# Interface changes in a minibinder for biotin carboxyl carrier protein

The target is the biotin carboxyl carrier protein of acetyl-CoA carboxylase from Exiguobacterium.

Target sequence: MKIDQLKQVLEMLDQSNVNELSLETDTYKLKLKKQGDGVVVSQHDAVAAAPVQQKVVETAQKPAVVPEVMEEKDDTVTINALMVGTFYSRANPEKPAFVKVGDQIEVGQVVCILEAMKLFNNLNSEIAGTVVEILVADGDLVEFGQPLFRIRP

Starting binder: SNYYEEAALRKFYKELAAKFERKLEKVRGNRRAIAITAKKILDKLGDIIEKFEDEELKQKIIKIAFKASGEAQLKIKKQQ

Modelled complex:
């Protein structure tokens, strides 16, 4: 184990943070370049583009379509993300999902992949039970602690 | 690992957690920005250690990075 390598990691991260700051996030970098003279620069607004997504929220569909098929018993628990990352339900596009609604799962069973640090990290269940619902979709960026699966023990 | 190695890893963890907290503080209150920022820092760390030959050290750094990121995110969310 090299203590110098740990210091080197911190120093390289500091240098990278400075570079990232001067470039900003990818979005800010593009905005700065577009802020040149007389350019149509509304794209930074489009980064969020979301505002004009038409908020098909009125499709309010999810609620109106009633995901609560029936009584959701209060005895369900969730498997939450242990790290921020991109969610994938399968090891690769050609393989089946690790779990699907209705499956019985066991403690230690891999239920998804969270991608961060350029690594595909298996998430193992800490609980056994039946998968009631999968709360996220492939490609979603999930937050630390975000519920991913609802399980009935 | 020995006592001095563990002390160095603990110091590394504290400093790394502080770096996460500083960056996430700038986006406090925006849950998506918090997630994006944390992931970018993690991805930079992955780039940095990719060249290391010591796989045991790499795995320790990876575990520490995820732990530090998670603690920082929880801390920022609790203060909202």
């Amino acid at each position: 184990m090299k203590i110098d390598q740990l210091k080197q990691v911190l120093e390289m991260l500091d240098q990278s943070n400075v570079n990232e700051l001067s470039l900003e996030t990818d979005t800010y970098k593009l905005k700065l370049k577009k802020q040149g003279d007389g350019v149509v620069v509304s794209q930074h607004d489009a980064v969020a583009a979301a505002p004009v997504q038409q908020k098909v929220v009125e499709t309010a569909q999810k609620p109106a379509v009633v995901p609560e098929v029936m009584e959701e018993k209060d005895d369900t628990v969730t498997i939450n993300a242990l790290m921020v990352g991109t969610f994938y339900s399968r090891a690769n596009p050609e393989k089946p999902a690790f779990v699907k609604v209705g499956d019985q799962i066991e403690v230690g069973q891999v239920v998804c992949i969270l991608e961060a640090m350029k690594l595909f990290n298996n998430l193992n269940s800490e609980i056994a039970g039946t998968v009631v619902e999968i709360l996220v979709a492939d490609g979603d960026l999930v937050e630390f602690g975000q519920p991913l699966f609802r399980i009935r023990p | 690992s020995n006592y001095y190695e563990e002390a160095a890893l603990r110091k590394f963890y504290k400093e790394l957690a502080a770096k996460f907290e500083r960056k996430l503080e700038k986006v406090r209150g925006n849950r998506r920005a918090i997630a994006i920022t944390a992931k970018k820092i993690l991805d930079k760390l992955g780039d940095i250690i990719e060249k290391f030959e010591d796989e045991e050290l790499k795995q320790k750094i990876i575990k520490i990075a995820f732990k530090a990121s998670g603690e920082a995110q929880l801390k920022i969310k609790k203060q909202q």

None of these binders has been made or tested, so all structures and outcomes are computed predictions.

## The helix faces toward target V84 and M117

The first mutant carries I76F, in binder helix 3, where the isoleucine has no lasting contact with the target. With this change, predicted binding goes up. F76 makes no lasting contact either, although binder Q73 now rests against target V84. Any benefit is probably indirect. This mutant becomes the current lead.

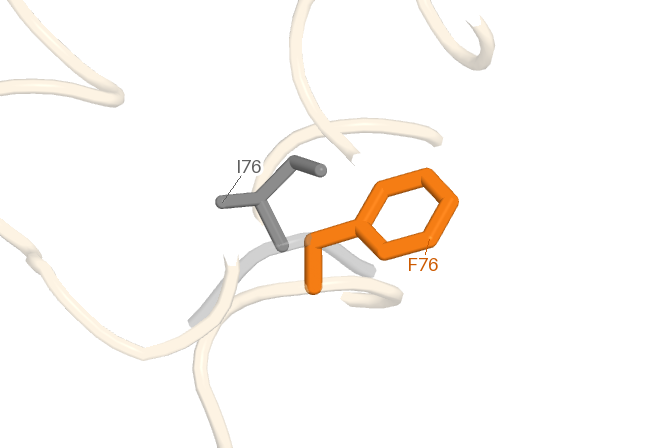
I76F, with the old side chain gray and the new one orange; target residues, blue in the close-ups, are too distant to appear here. In every panel, a dashed line is a polar contact in that particular model; the text follows the consensus of the predictions, so the two can differ.

The next mutant combines E5I, L42F and S69L, one in each binder helix. E5 lies against target M1, L42 against target M117, and S69 grazes target V84. Predicted affinity declines steeply from the current lead, and the changes are dropped. No reliable bound arrangement emerges. Added bulk at 42 or 69 may crowd the interface, but no single change can be blamed.

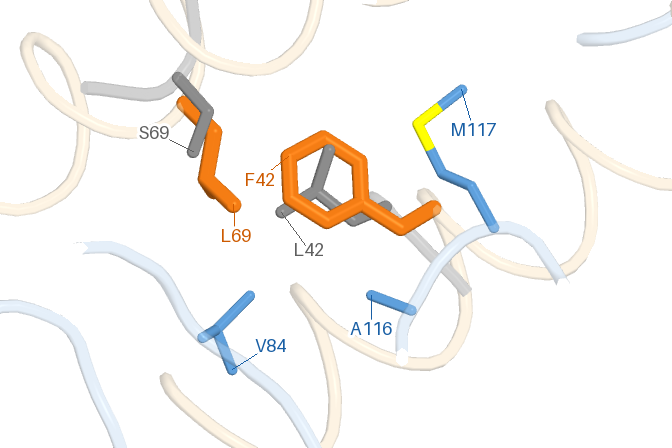
L42F and S69L with target V84, A116 and M117.

G46W puts a large ring in binder helix 2, where glycine only brushes target M117. This binder is predicted to bind far more weakly than the current lead. W46 presses on target M117 and K118, and binder A65 loses M117. New contacts from binder L45, I49 and L57 do not compensate. The ring probably disturbs how M117 sits between helices 2 and 3, and the lead keeps its glycine.

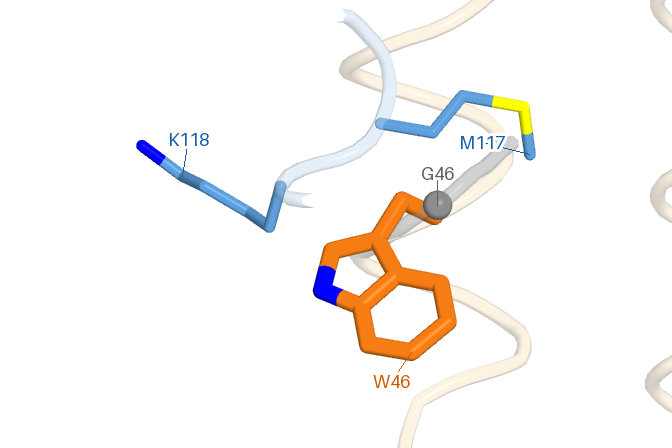
G46W with target M117 and K118.

## The target's N-terminal helices and the loop at M117

K19I, K26P and K44A come together. K19, in binder helix 1, forms a salt bridge with target D14, while K26 has no regular partner. K44, in helix 2, touches target S16 and pairs with target E20. In this variant, modelled binding is about as strong as in the current lead, which stays. The binder shifts, with I19 grazing target L10 and L13, and A44 grazing L13. Binder R22 takes over the bridge to D14, which may offset the lost pairs, as may new contacts from binder L45 and Q73.

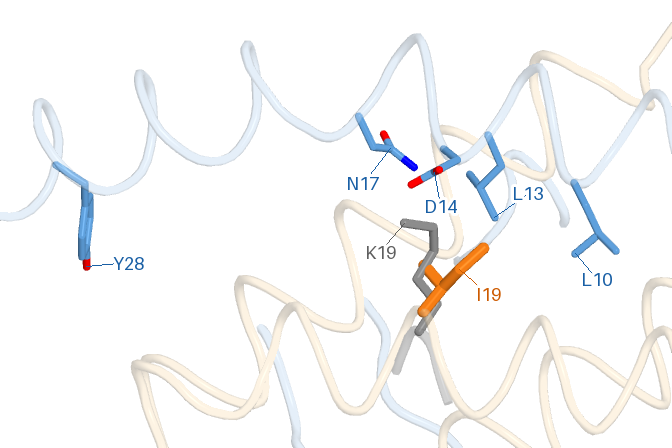
K19I with target L10, L13, D14, N17 and Y28.

Another mutant joins D43Y and I49W in helix 2 with I62M in helix 3. D43 hydrogen-bonds to the backbone of target M117, close to the like charge of target E115. I49 brushes target V9 and M117, and I62 sits against target M117 and L119. If you make all three changes, predicted binding drops sharply, so none is kept. The complex has no dependable pose. Overcrowding and loss of the backbone bond are plausible causes that cannot be separated here.

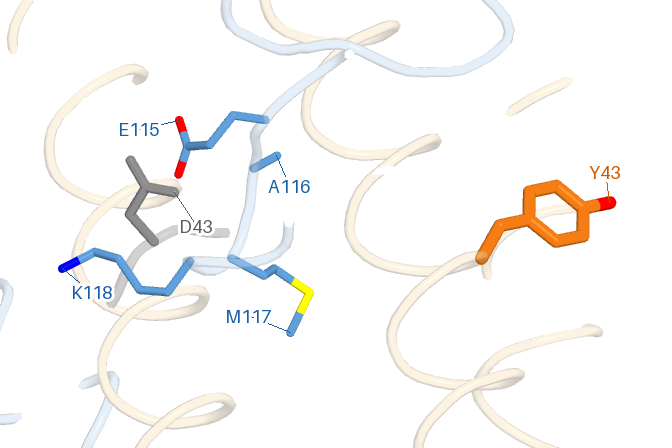
D43Y, with the mutant laid onto the earlier design's pose, beside target E115, A116, M117 and K118.

A8D adds a charge in binder helix 1, where alanine contacts target I3. Predicted affinity shows no real departure from the current lead, and A8 stays. The pose moves, leaving D8 just within reach of target L6. The alanine's contact seems to contribute little.

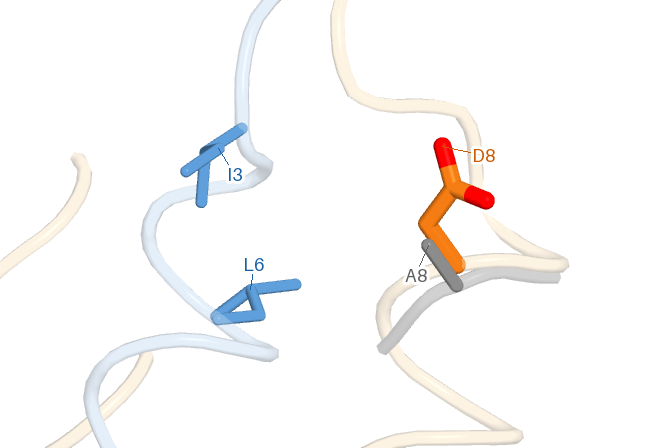
A8D with target I3 and L6.

D47Y replaces a helix 2 aspartate that pairs with target K118. This binder is expected to bind about as strongly as the current lead, and is set aside. Y47 only skims K118, while binder L57 gains target L6. The salt bridge appears dispensable, perhaps because water competes for both charges.

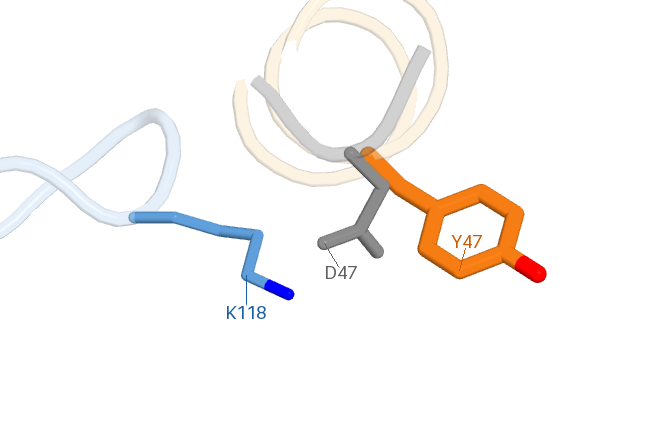
D47Y with target K118.

K39M alters a helix 2 lysine that runs along target G85, E115, A116 and L141 and forms a salt bridge with E115. In this variant, computed binding is weaker than in the current lead, so K39 stays. Methionine keeps G85, A116 and L141 and adds target V84, but loses E115. The positive charge likely matters, especially with binder D43 near the same glutamate.

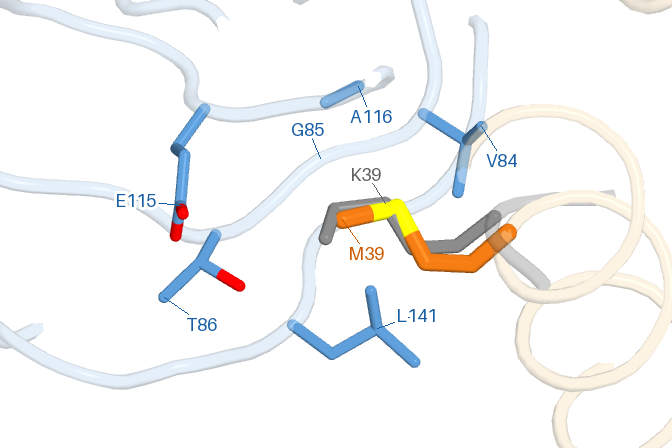
K39M with target V84, G85, T86, E115, A116 and L141.

I62L moves the branch of a helix 3 side chain that contacts target M117 and L119. With this change, predicted binding goes down, and I62 is retained. Leucine reaches the same two residues, and binder L45 gains M117, so the contacts do not explain the loss. Isoleucine's shape may simply fit better.

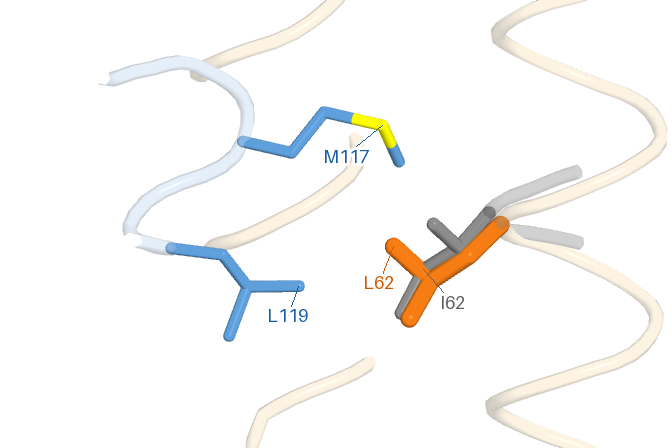
I62L with target M117 and L119.

## The patches at the target's two ends and the loop between them

Q73Y changes the helix 3 glutamine that rests on target V84. Predicted affinity declines from the current lead, and the change is dropped. Y73 leaves V84, lies against target E143 and F144, and hydrogen-bonds to E143. The binder shifts as well, suggesting that making room for the ring costs more than its contacts return.

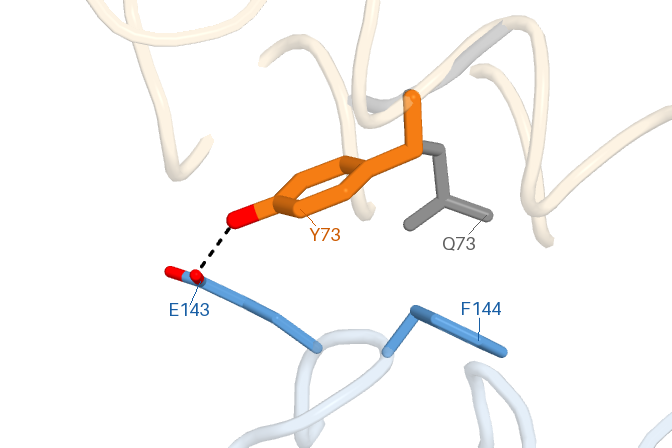
Q73Y, with the old binder laid onto the new pose, beside target E143 and F144.

R32M removes a helix 2 arginine that hydrogen-bonds to the backbone of target L141. This binder is predicted to bind about as well as the current lead, which is unchanged. M32 finds no stable partner, while binder Q73 picks up target F144. The arginine's bond seems minor or easily replaced.

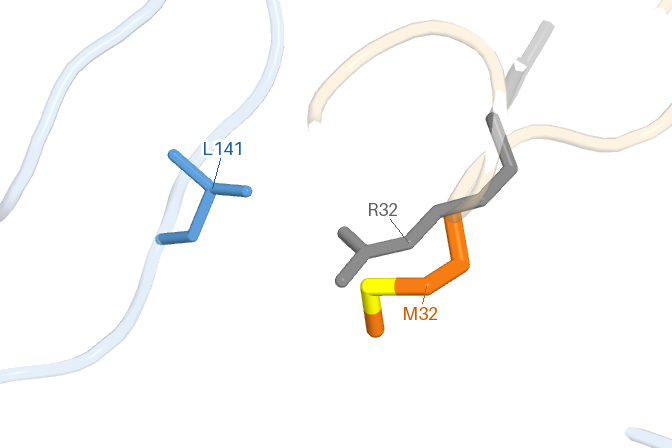
R32M with target L141.

F52R falls in the binder loop between helices 2 and 3, where phenylalanine covers target Q5 and V9. Modelled binding in this variant roughly matches the current lead, so F52 stays. R52 hydrogen-bonds to target Q8 in a shifted pose. Binder I49 now meets target V9 and binder Q73 meets target F144, possibly making up for the missing ring.

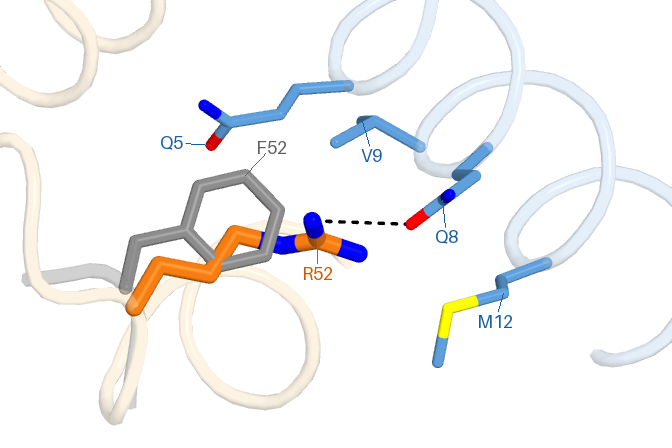
F52R, with the old binder laid onto the new pose, beside target Q5, Q8, V9 and M12.

E15V, G46F and F52N span helix 1, helix 2 and that loop. E15 contacts target L10, G46 brushes target M117, and F52 covers target Q5 and V9. If you make these changes, predicted binding falls a long way, and all are discarded. V15 keeps L10, N52 scarcely reaches Q5, and F46 presses on target M117 and K118. Binder A65 loses M117 and binder F66 loses target A116, despite gains that include a bridge from binder E50 to K118. The resemblance to G46W points to bulk at 46, though this mutant does not isolate it.

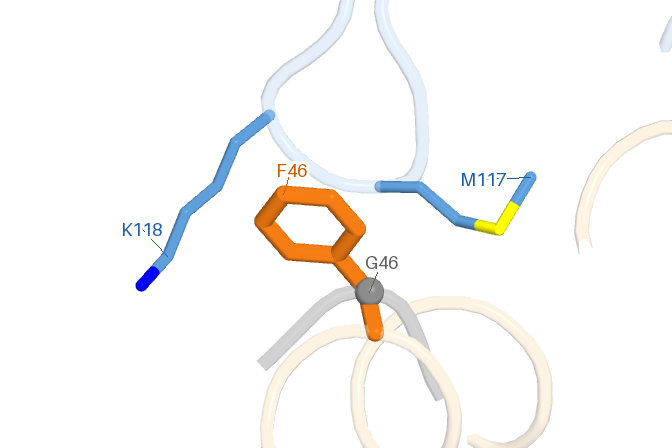
G46F with target M117 and K118.

K19Q neutralizes the helix 1 lysine paired with target D14. Predicted affinity is about level with the current lead, which keeps K19. Q19 hydrogen-bonds to the backbone of target L10 and touches target L13. Binder L57 gains target L6, and binder K77 bonds to the backbone of target F144. As in the mutant containing K19I, other contacts seem able to replace this lysine's bridge.

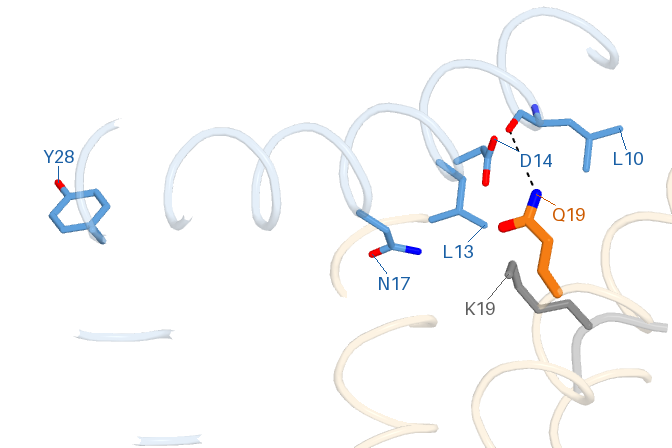
K19Q with target L10, L13, D14, N17 and Y28.

## Helix 3 opposite target E143 and F144

Q73E puts an acid in place of the helix 3 amide lying on target V84. This binder is predicted to bind more strongly than the current lead, and replaces it. E73 keeps V84 and adds a hydrogen bond to the backbone of target F144. Unlike tyrosine, glutamate preserves glutamine's shape, and its carboxylate is a strong hydrogen-bond acceptor, which probably accounts for the gain.

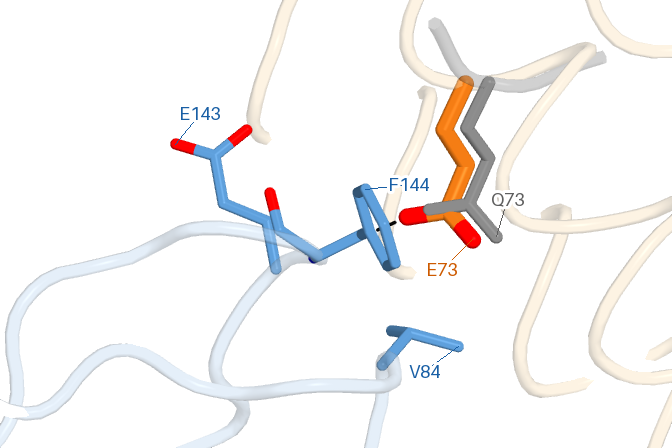
Q73E with target V84, E143 and F144.

On that background come K11E in helix 1 and F76I and K77R in helix 3. Neither K11 nor F76 has a lasting target contact, while K77 bonds to the backbone of target F144. In this variant, computed binding is stronger than in the current lead, and all three changes carry forward, restoring the original I76. E11 and I76 have no steady partners. R77 keeps the backbone bond and also lies along target E143 in a salt bridge, and binder F66 gains target N121. Arginine's ability to serve two partners is the likeliest cause, but it is not tested alone.

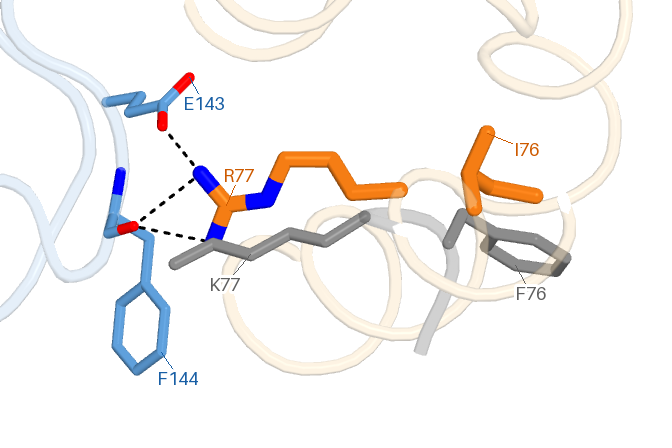
K77R and F76I with target E143 and F144.

R77L substitutes a shorter, nonpolar side chain for the arginine engaging target E143 and F144. Predicted affinity shows a large decline from the current lead, so R77 stays. L77 holds no target residue. Binder E73 also loses its bond to F144, and binder K23 loses target N17, although binder R32 engages target L141. The arginine probably supports a small polar network that leucine cannot.

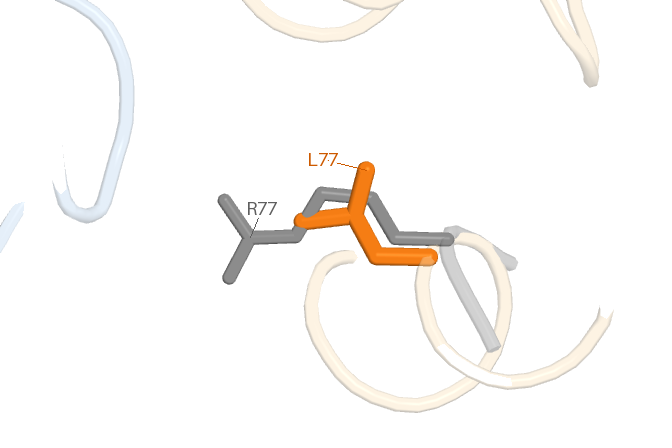
R77L, with the old binder laid onto the new pose and no target residue near enough to draw.

## The whole interface

The best design is the lead produced by K11E, F76I and K77R. It differs from the start by K11E, Q73E and K77R, and is predicted to bind far better, with a confidently modelled interface.

Final binder: SNYYEEAALREFYKELAAKFERKLEKVRGNRRAIAITAKKILDKLGDIIEKFEDEELKQKIIKIAFKASGEAELKIRKQQ

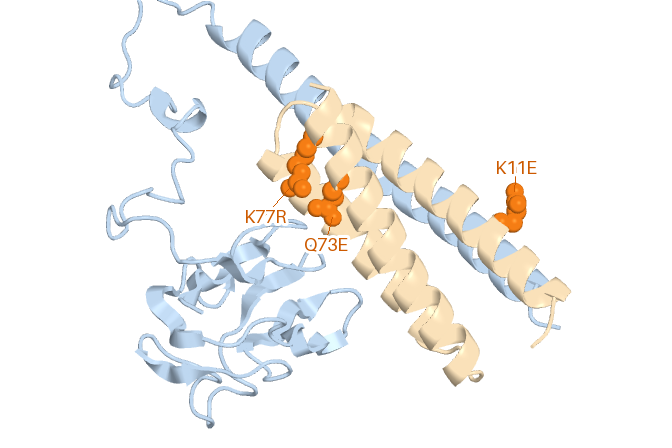
The final complex, with the target pale blue, the binder pale orange and side chains that differ from the start as orange spheres.

The predictions favor a close-fitting hydrophobic seat for target M117, formed by binder L42, I62, A65 and F66, with D43 bonding to its backbone. They prefer glycine to an aromatic ring at binder position 46, and isoleucine to leucine at 62. They also favor three charged binder residues: lysine at 39 for target E115, glutamate at 73 for the backbone of target F144, and arginine at 77 for that backbone and target E143.

Nonpolar binder residues, including L9, F12, L16, I41, L45, I48 and I61, cover target L6, V9, L10 and L13, though no mutant tests them. Binder positions 8, 19, 26, 32, 44, 47 and 52 can each be changed in at least one mutant with little predicted effect. The predictions argue against crowding the M117 seat with large side chains, placing tyrosine at 73, or trading the positive charge at 39 or 77 for a nonpolar group.